# Substitutions in a minibinder against a bacterial nucleotidyl transferase domain

Target, a bacterial polymerase nucleotidyl transferase domain-containing protein: MVNRTIPKRIKIQAQSYARYLQDDGLPIEKVFVFGSYAKGTSHKWSDIDVCIISKTFRGKRDPLVFLWRKKRREDTEAMIEPVGFHPKNFVNEDPLVWEIKQNGIELPL

Starting minibinder, 82 residues: SDEEVKEVFIEMVLEVAYRVLPFVMGGPPLDEEDIEMAVEILEMIVEIIEKVKSGKVSDKEIQKMIKDLKEVAKEFMERRSQ

Here is the predicted structure of the unmutated complex.
Amino acid sequence: MVNRTIPKRIKIQAQSYARYLQDDGLPIEKVFVFGSYAKGTSHKWSDIDVCIISKTFRGKRDPLVFLWRKKRREDTEAMIEPVGFHPKNFVNEDPLVWEIKQNGIELPL
Amino acid sequence: SDEEVKEVFIEMVLEVAYRVLPFVMGGPPLDEEDIEMAVEILEMIVEIIEKVKSGKVSDKEIQKMIKDLKEVAKEFMERRSQ
Repeated sequence: MVNRTIPKRIKIQAQSYARYLQDDGLPIEKVFVFGSYAKGTSHKWSDIDVCIISKTFRGKRDPLVFLWRKKRREDTEAMIEPVGFHPKNFVNEDPLVWEIKQNGIELPL
Repeated sequence: SDEEVKEVFIEMVLEVAYRVLPFVMGGPPLDEEDIEMAVEILEMIVEIIEKVKSGKVSDKEIQKMIKDLKEVAKEFMERRSQ
């Protein structure tokens, strides 16, 4: 059971992006929503911050290019802001990882 | 590649610009503070693009500059929406 601070539409939009990546061939280990929606501090122009964990990522630059280039028009319109990590880089020494582990909400795949 | 990363950073900046533009062109007339914020946003956009193209600034610093740009843009859009 997960603490529900995320509006259903936001959850669906983030899942749609992640599902599209899976259908396109990206093996995804975990998906999180983080940032203002996960913290309950969102407003009208808030990004949907989505974190994708995949064993195929080889550092932050490769995940950034891959994830950003894969955004469909609907993902851009929904304000999806993706980040990605190889599991070995999903470590507390990265301040963003720390935030995601503290405040992020994992979405079912 | 380094060139693909630069392209992505520029696309990120342009996406912010596209989101801000309707708030400049539409709505009530811009007051002095609105103009100052719009100029600040433009100056930040130009600076980020120049630093990306130079290749002399780390990806981490570029990402922080983009984050800062987004915060100013958010404040502007919020002000314009009152």

The site on the target combined a hydrophobic helical patch (Leu64, Val65, Trp68) with basic Arg61, Arg69 and Lys71, polar Thr76, acidic Asp47 and Glu81, and the loop residues Trp45 and Met79. The binder faced it with helices 1 and 3.

None of these binders was made or assayed; all structures and binding effects were computed. Each candidate was built from, and compared with, the best design so far, called the incumbent. Substitutions always refer to the binder.

## 1. Glu78Ser

Glu78, on binder helix 3, only grazed the target's Trp45. The thing to know about Glu78Ser is that it left the predicted interaction about the same. Serine grazed the same ring, suggesting that the longer side chain contributed little in this design. The starting sequence remained the incumbent.

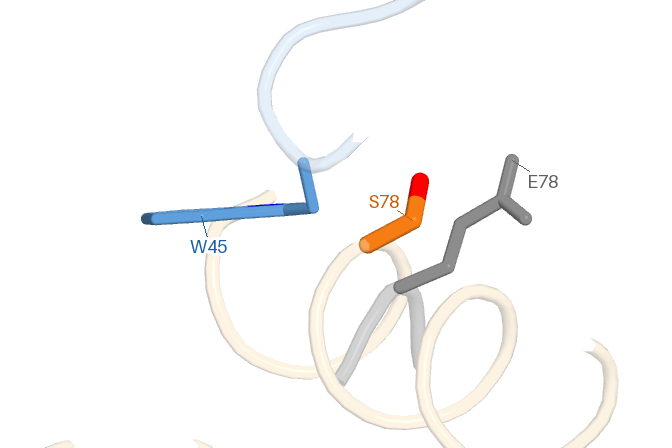
Glu78Ser beside target Trp45, with the old side chain gray, the new one orange and target residues blue. Here and below, any dashes link polar atoms that lie close in one sampled model; a bond that most other predictions lack is treated as absent in the text.

## 2. Asp2Asn

Asp2, at the start of binder helix 1, formed a salt bridge with target Arg61. Benchmarked against the incumbent, Asp2Asn ranked about equally for predicted binding and was not kept. The neutral amide found no lasting partner. Exposed salt bridges compete with water, which may explain why this one was dispensable.

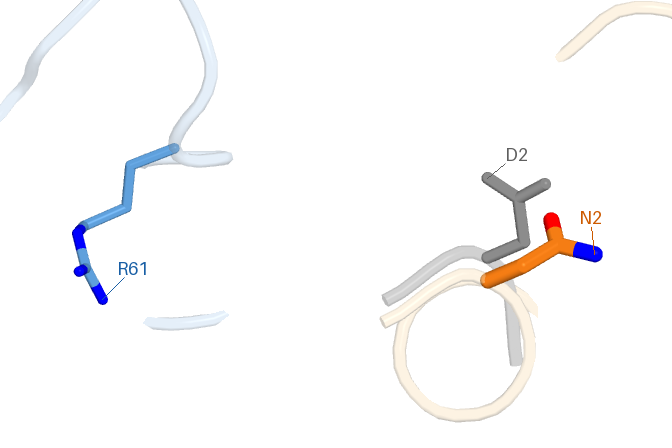
Asp2Asn with target Arg61.

## 3. Asp59Phe

Asp59, on binder helix 3, also paired with target Arg61. The Asp59Phe form was predicted to grip about as tightly as the incumbent, which stayed. Phenylalanine merely brushed the arginine, while binder Glu11 gained contact with target Trp68. Neither bridge to Arg61 seemed individually important.

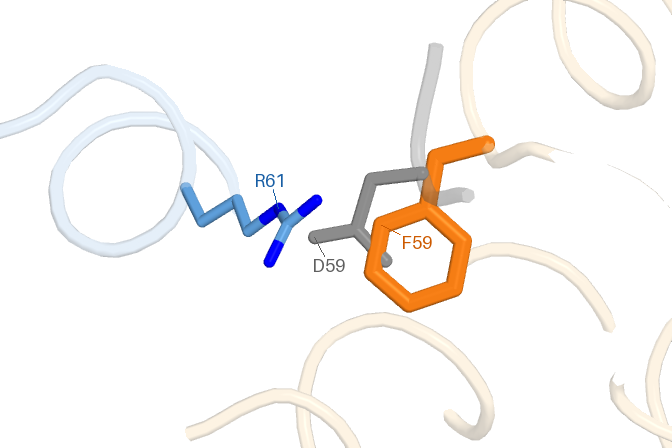
Asp59Phe with target Arg61.

## 4. Val8His

Val8, on binder helix 1, nestled against the target's Leu64, Val65 and Trp68. When Val8His was modeled, it appeared to impair binding severely, and it was rejected. No reliable bound arrangement emerged, so the explanation rested on the old contacts: a larger, polar ring probably fitted poorly where a compact hydrophobic side chain had sat.

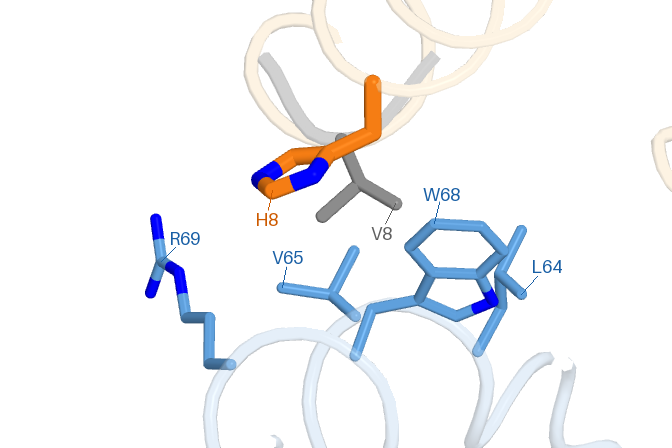
Val8His among target Leu64, Val65, Trp68 and Arg69.

## 5. Glu11Arg

Glu11, a turn further along binder helix 1, made a salt bridge with target Arg69. With the charge reversal Glu11Arg, the predicted grip tightened, and this candidate became the incumbent.

Arginine lay against target Trp68 and hydrogen-bonded to that residue's backbone and to target Thr76. Binder Glu4 picked up a salt bridge to Arg69, while binder Glu15 lost its contact with Trp68. Arginine's reach and hydrogen-bond donors likely outweighed the cost of approaching the target's positively charged Lys71.

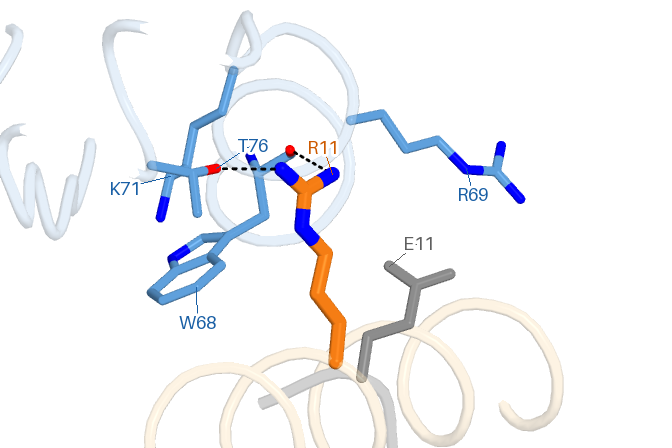
Glu11Arg with target Trp68, Arg69, Lys71 and Thr76.

## 6. Glu15Asp and Ser81Thr

Glu15, on binder helix 1, bridged to target Lys71 and both touched and hydrogen-bonded to target Thr76. Ser81, on binder helix 3, rested on target Trp45. The Glu15Asp and Ser81Thr variant was one to drop, with weaker predicted binding.

Aspartate held the salt bridge but lost Thr76, and threonine stayed on Trp45. Binder Asp2 and Val5 regained contact with target Arg61, and binder Phe9 with target Leu64, without rescuing the candidate. Losing Thr76 may have mattered, but the two substitutions could not be judged separately.

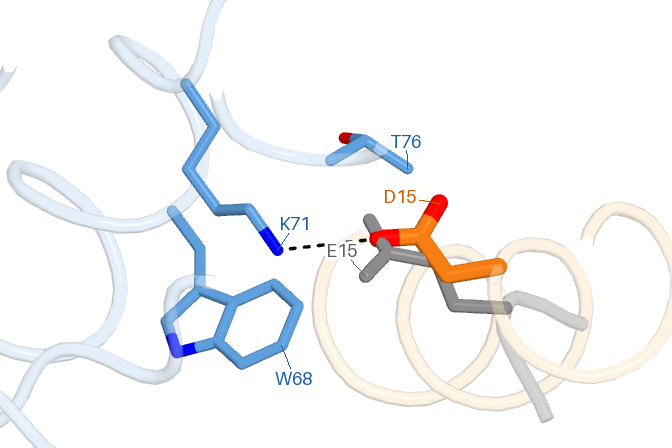
Glu15Asp with target Trp68, Lys71 and Thr76.

## 7. Glu15Asp and Arg19Leu

In the incumbent, Glu15 still engaged target Lys71 and Thr76. Its helix 1 neighbor Arg19 bridged to target Asp47 and Glu81 and leaned on target Met79. The main point about Glu15Asp with Arg19Leu is that the pair strengthened the predicted interaction. Both joined Glu11Arg in the new incumbent.

This time aspartate kept its hold on both Lys71 and Thr76, while leucine settled against Thr76 and Met79. Binder Tyr18 gained contacts with target Arg73 and Glu77. Binder Arg11 gave up its packing against target Trp68, but replaced its like-charge encounter with Lys71 with a hydrogen bond to that residue's backbone. The two shorter side chains may have let helix 1 seat better, although neither could take sole credit.

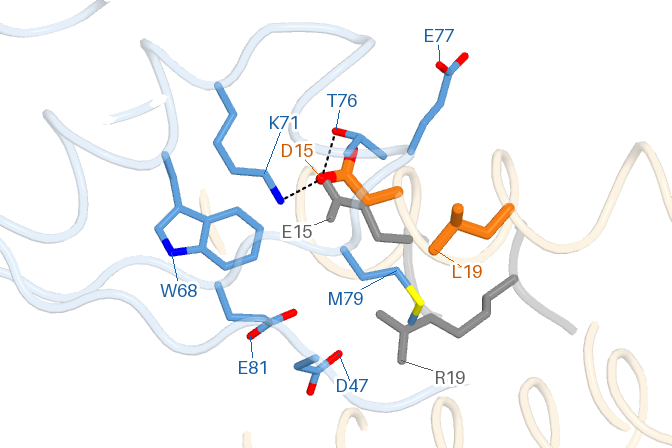
Glu15Asp and Arg19Leu with target Asp47, Trp68, Lys71, Thr76, Glu77, Met79 and Glu81.

## 8. Asp15Gln

Binder Asp15 now held the salt bridge to target Lys71 and the hydrogen bond to target Thr76. Set against the incumbent, Asp15Gln ranked far lower for predicted binding and was discarded.

Glutamine touched target Trp68 and Thr76 but offered Lys71 only a neutral hydrogen bond. Binder Arg11 also lost its bonds to the target backbone, and binder Glu78 its bond to target Trp45. Removing the charge apparently unsettled a wider polar network.

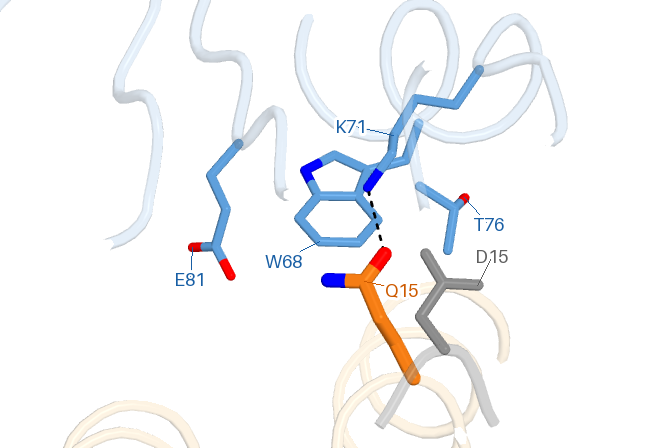
Asp15Gln with target Trp68, Lys71, Thr76 and Glu81.

## 9. Glu78Pro

In this incumbent, Glu78 lay against target Trp45 and hydrogen-bonded to it. The Glu78Pro form was expected to grip less tightly and was not kept. Proline preserved the packing but not the bond. Since serine had been tolerated in the starting design, the cost could have come from losing this newer bond or from proline distorting helix 3.

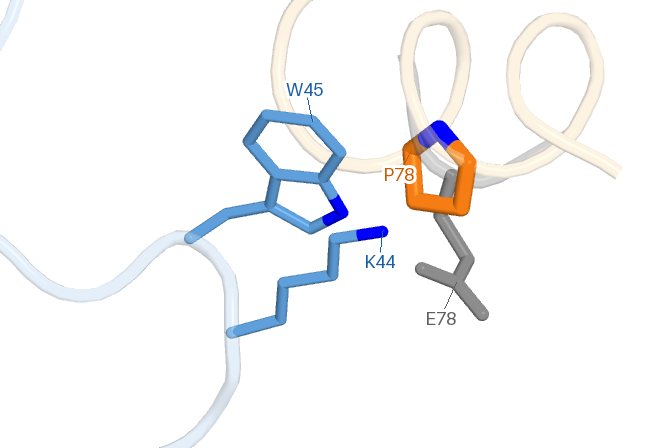
Glu78Pro with target Lys44 and Trp45.

## 10. Arg11Trp and Lys74Val

Binder Arg11 hydrogen-bonded to target Thr76 and the backbone of target Trp68 and Lys71. Lys74, on binder helix 3, touched target Trp45 and bridged to target Asp47. Modeled together, Arg11Trp and Lys74Val appeared to impair binding greatly, so the incumbent stood.

Tryptophan rested on target Trp68 and Arg69, and valine on Trp45, but the polar contacts at both positions vanished, as did binder Glu78's bond to Trp45. Packing alone seemed a poor replacement, though each substitution's share was unresolved.

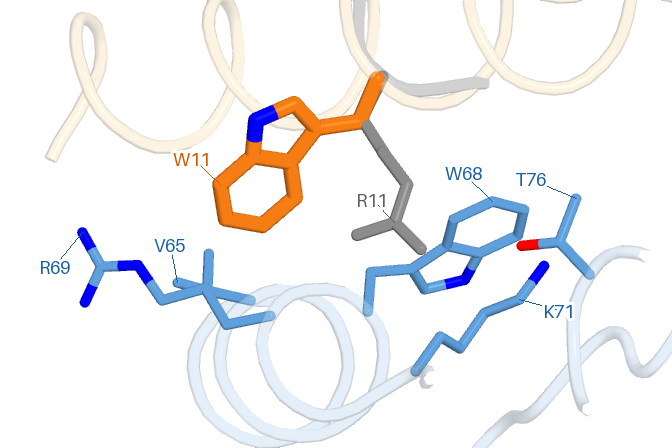
Arg11Trp with target Val65, Trp68, Arg69, Lys71 and Thr76.

## 11. Asp15Phe

Binder Asp15 presented a small, charged side chain to target Lys71 and Thr76. The computed grip of the Asp15Phe variant loosened sharply, and it was rejected. The binder could not be placed with confidence. A bulky ring unable to pair with lysine was probably ill suited to this polar spot.

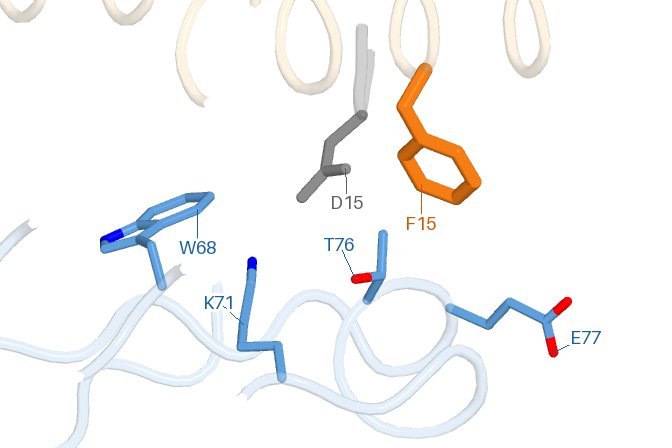
Asp15Phe with target Trp68, Lys71, Thr76 and Glu77.

## 12. Lys60Ser

Lys60, on binder helix 3, had no persistent contact with the target. Lys60Ser brought no real gain or loss in predicted binding and was not adopted. Serine found no partner either, as would be expected outside the interface.

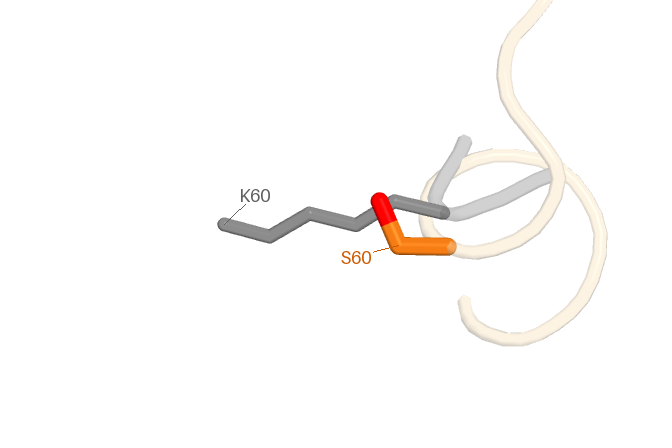
Lys60Ser, with no target residue near enough to draw.

## 13. Glu4Arg and Asp15Gln

Glu4, on binder helix 1, lay against target Val65 and Arg69 and formed a salt bridge with the latter; binder Asp15 engaged target Lys71 and Thr76. What mattered about Glu4Arg with Asp15Gln was that it greatly weakened the predicted interaction. Neither was kept.

Arginine found a salt bridge with target Asp62, and glutamine hydrogen-bonded to target Lys71 and Glu81. However, binder Arg11 lost its backbone bonds, and binder Lys74 its bridge to target Asp47. Asp15Gln alone had already been very costly, so this candidate revealed little about Glu4Arg.

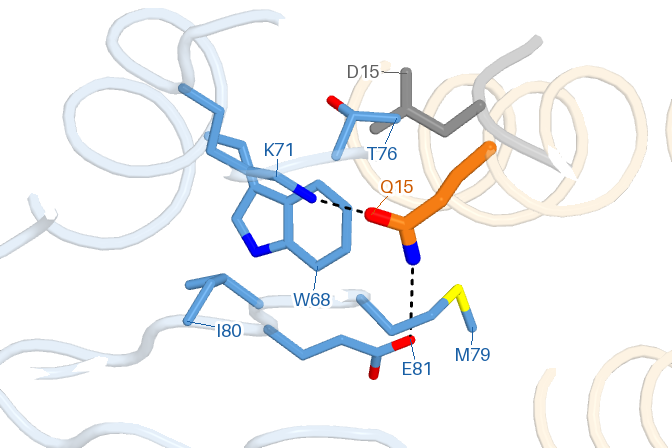
Asp15Gln with target Trp68, Lys71, Thr76, Met79, Ile80 and Glu81.

## 14. Met12Pro and Glu78Lys

Met12, within binder helix 1, pressed against target Trp68, while binder Glu78 bonded to target Trp45. Compared with the incumbent, Met12Pro with Glu78Lys ranked far lower for predicted binding and was discarded. There was no trustworthy complex to inspect. Proline lacks the backbone hydrogen a helix needs, making it a plausible cause, but the charge reversal may also have contributed.

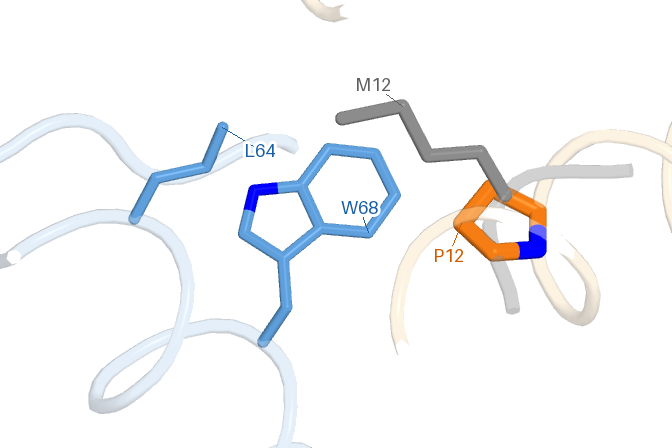
Met12Pro with target Leu64 and Trp68.

## 15. Arg11Tyr

Binder Arg11 tied helix 1 to target Thr76 and the backbone of target Trp68 and Lys71. The Arg11Tyr form was predicted to grip far less tightly and was rejected.

Like tryptophan, tyrosine lay on target Trp68 and Arg69 without reproducing the hydrogen bonds, and binder Glu4 lost its hold on Arg69. Because this substitution came alone, it gave firmer grounds for thinking that aromatic packing could not replace arginine's polar contacts.

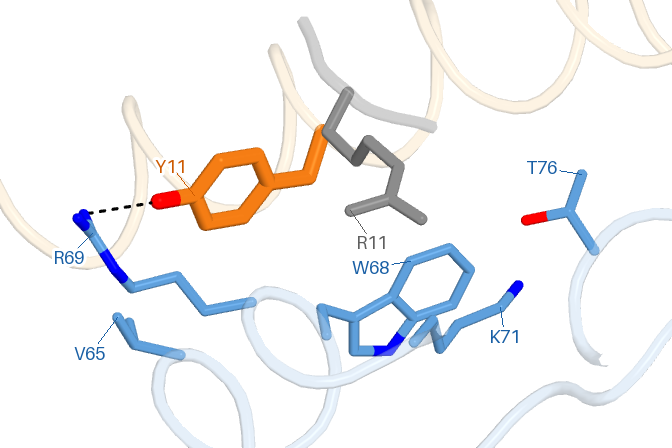
Arg11Tyr with target Val65, Trp68, Arg69, Lys71 and Thr76.

## 16. Tyr18Lys

Tyr18, on binder helix 1, rested against target Arg73 and Glu77 and hydrogen-bonded to the glutamate. In the model, Tyr18Lys appeared to impair binding severely, and the incumbent stayed. Although lysine might have paired with Glu77, it made no stable contact. This surface seemed to favor a rigid ring with a hydroxyl over a flexible cation, which Arg73 might also repel.

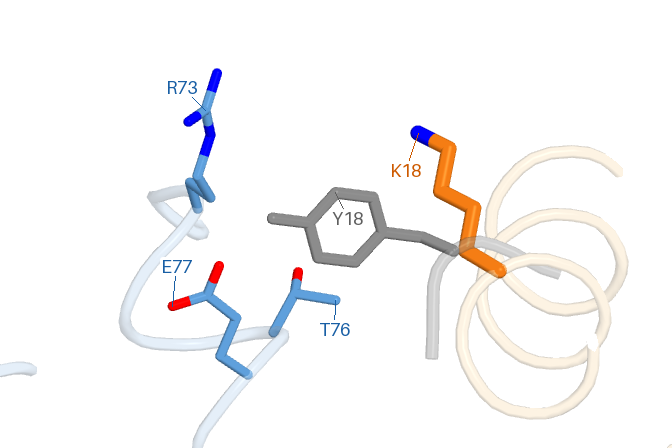
Tyr18Lys with target Arg73, Thr76 and Glu77.

## 17. Lys70Tyr

Lys70, on binder helix 3, formed salt bridges with target Asp47 and Glu81. The predicted grip of the Lys70Tyr variant loosened, and it was set aside.

Tyrosine only skimmed target Trp68, Met79 and Glu81. Binder Glu71 came near the like-charged Asp47, and binder Val8 lost contact with target Leu64. New contacts from binder Tyr18 and Lys74 did not compensate, suggesting that the acidic patch needed its positive partner.

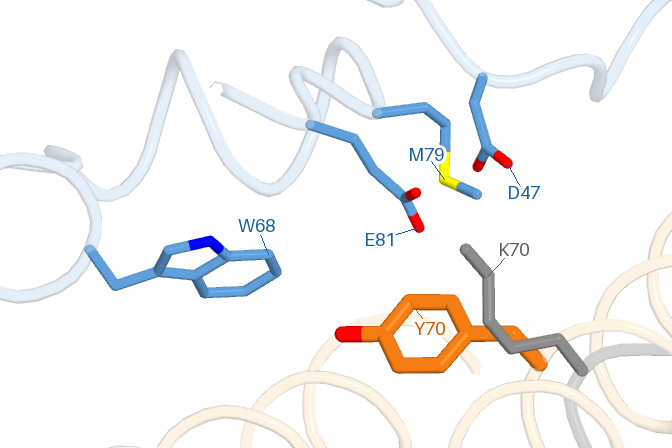
Lys70Tyr with target Asp47, Trp68, Met79 and Glu81.

## 18. Val5Ala

Val5, on binder helix 1, made only glancing contact with target Asp62 and Val65. Val5Ala was roughly a draw for predicted binding, leaving the incumbent in place. Alanine had no regular partner, while binder Tyr18 gained a hydrogen bond to target Arg73. Position 5 appeared peripheral.

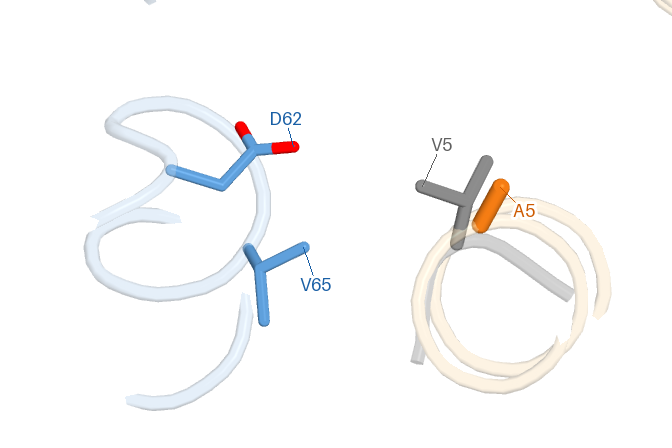
Val5Ala with target Asp62 and Val65.

## 19. Arg11His and Glu78Ile

Binder Arg11 bonded to target Thr76 and the nearby backbone, and binder Glu78 to target Trp45. The thing to note about Arg11His with Glu78Ile is that it weakened the predicted interaction, so neither was retained. Histidine simply leaned on target Trp68, and isoleucine brushed target Lys44 and Trp45. Hydrogen bonds disappeared at both positions, and either loss could have contributed.

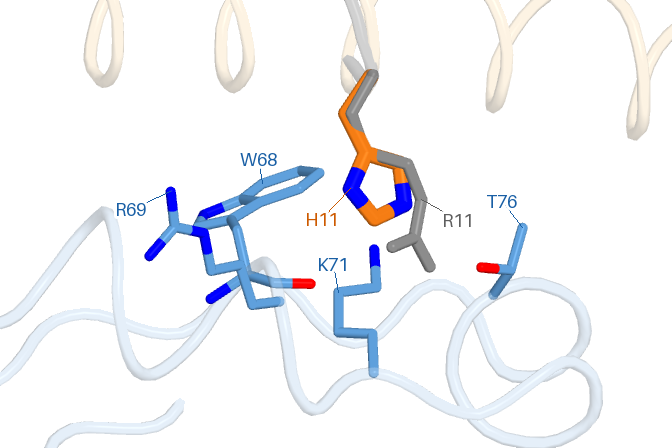
Arg11His with target Trp68, Arg69, Lys71 and Thr76.

## The final design

The best design was candidate 7, carrying Glu11Arg, Glu15Asp and Arg19Leu. It ranked far above the start for predicted binding, and its interface was modeled with confidence.

Final sequence: SDEEVKEVFIRMVLDVAYLVLPFVMGGPPLDEEDIEMAVEILEMIVEIIEKVKSGKVSDKEIQKMIKDLKEVAKEFMERRSQ

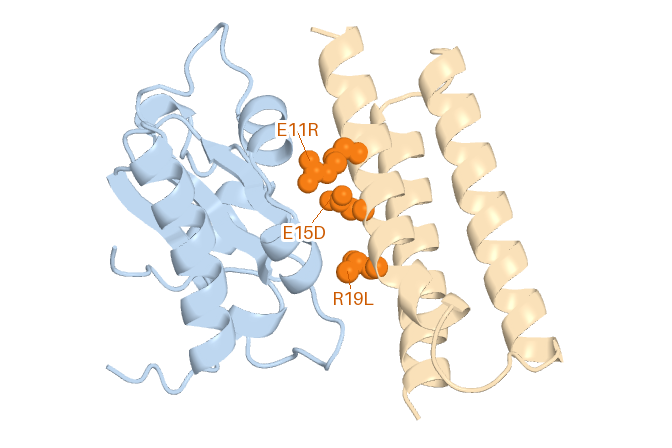
The final complex, with the target pale blue, the binder pale orange and side chains that differ from the start as orange spheres.

## What this target wants from a binder

On binder helix 1, the predictions favored a compact hydrophobic residue at position 8 against target Leu64, Val65 and Trp68, with binder Met12 alongside. They favored arginine at 11, bonding to the target's backbone and Thr76, an acid at 15 for target Lys71, and tyrosine at 18 against target Arg73 and Glu77. Aspartate at 15 did best together with leucine at 19, which covered target Thr76 and Met79.

On binder helix 3, they favored a positive charge at 70 facing target Asp47 and Glu81. Binder Lys74 also paired with Asp47 and joined binder Phe23, Met77 and Glu78 around target Trp45, although these residues' individual contributions were less well established.

The predictions argued against histidine at binder position 8, aromatic rings at 11, neutral residues at 15, lysine at 18, tyrosine at 70 and proline in the contacting helices. The substitutions tried at 2, 5, 59 and 60 made little difference to predicted binding.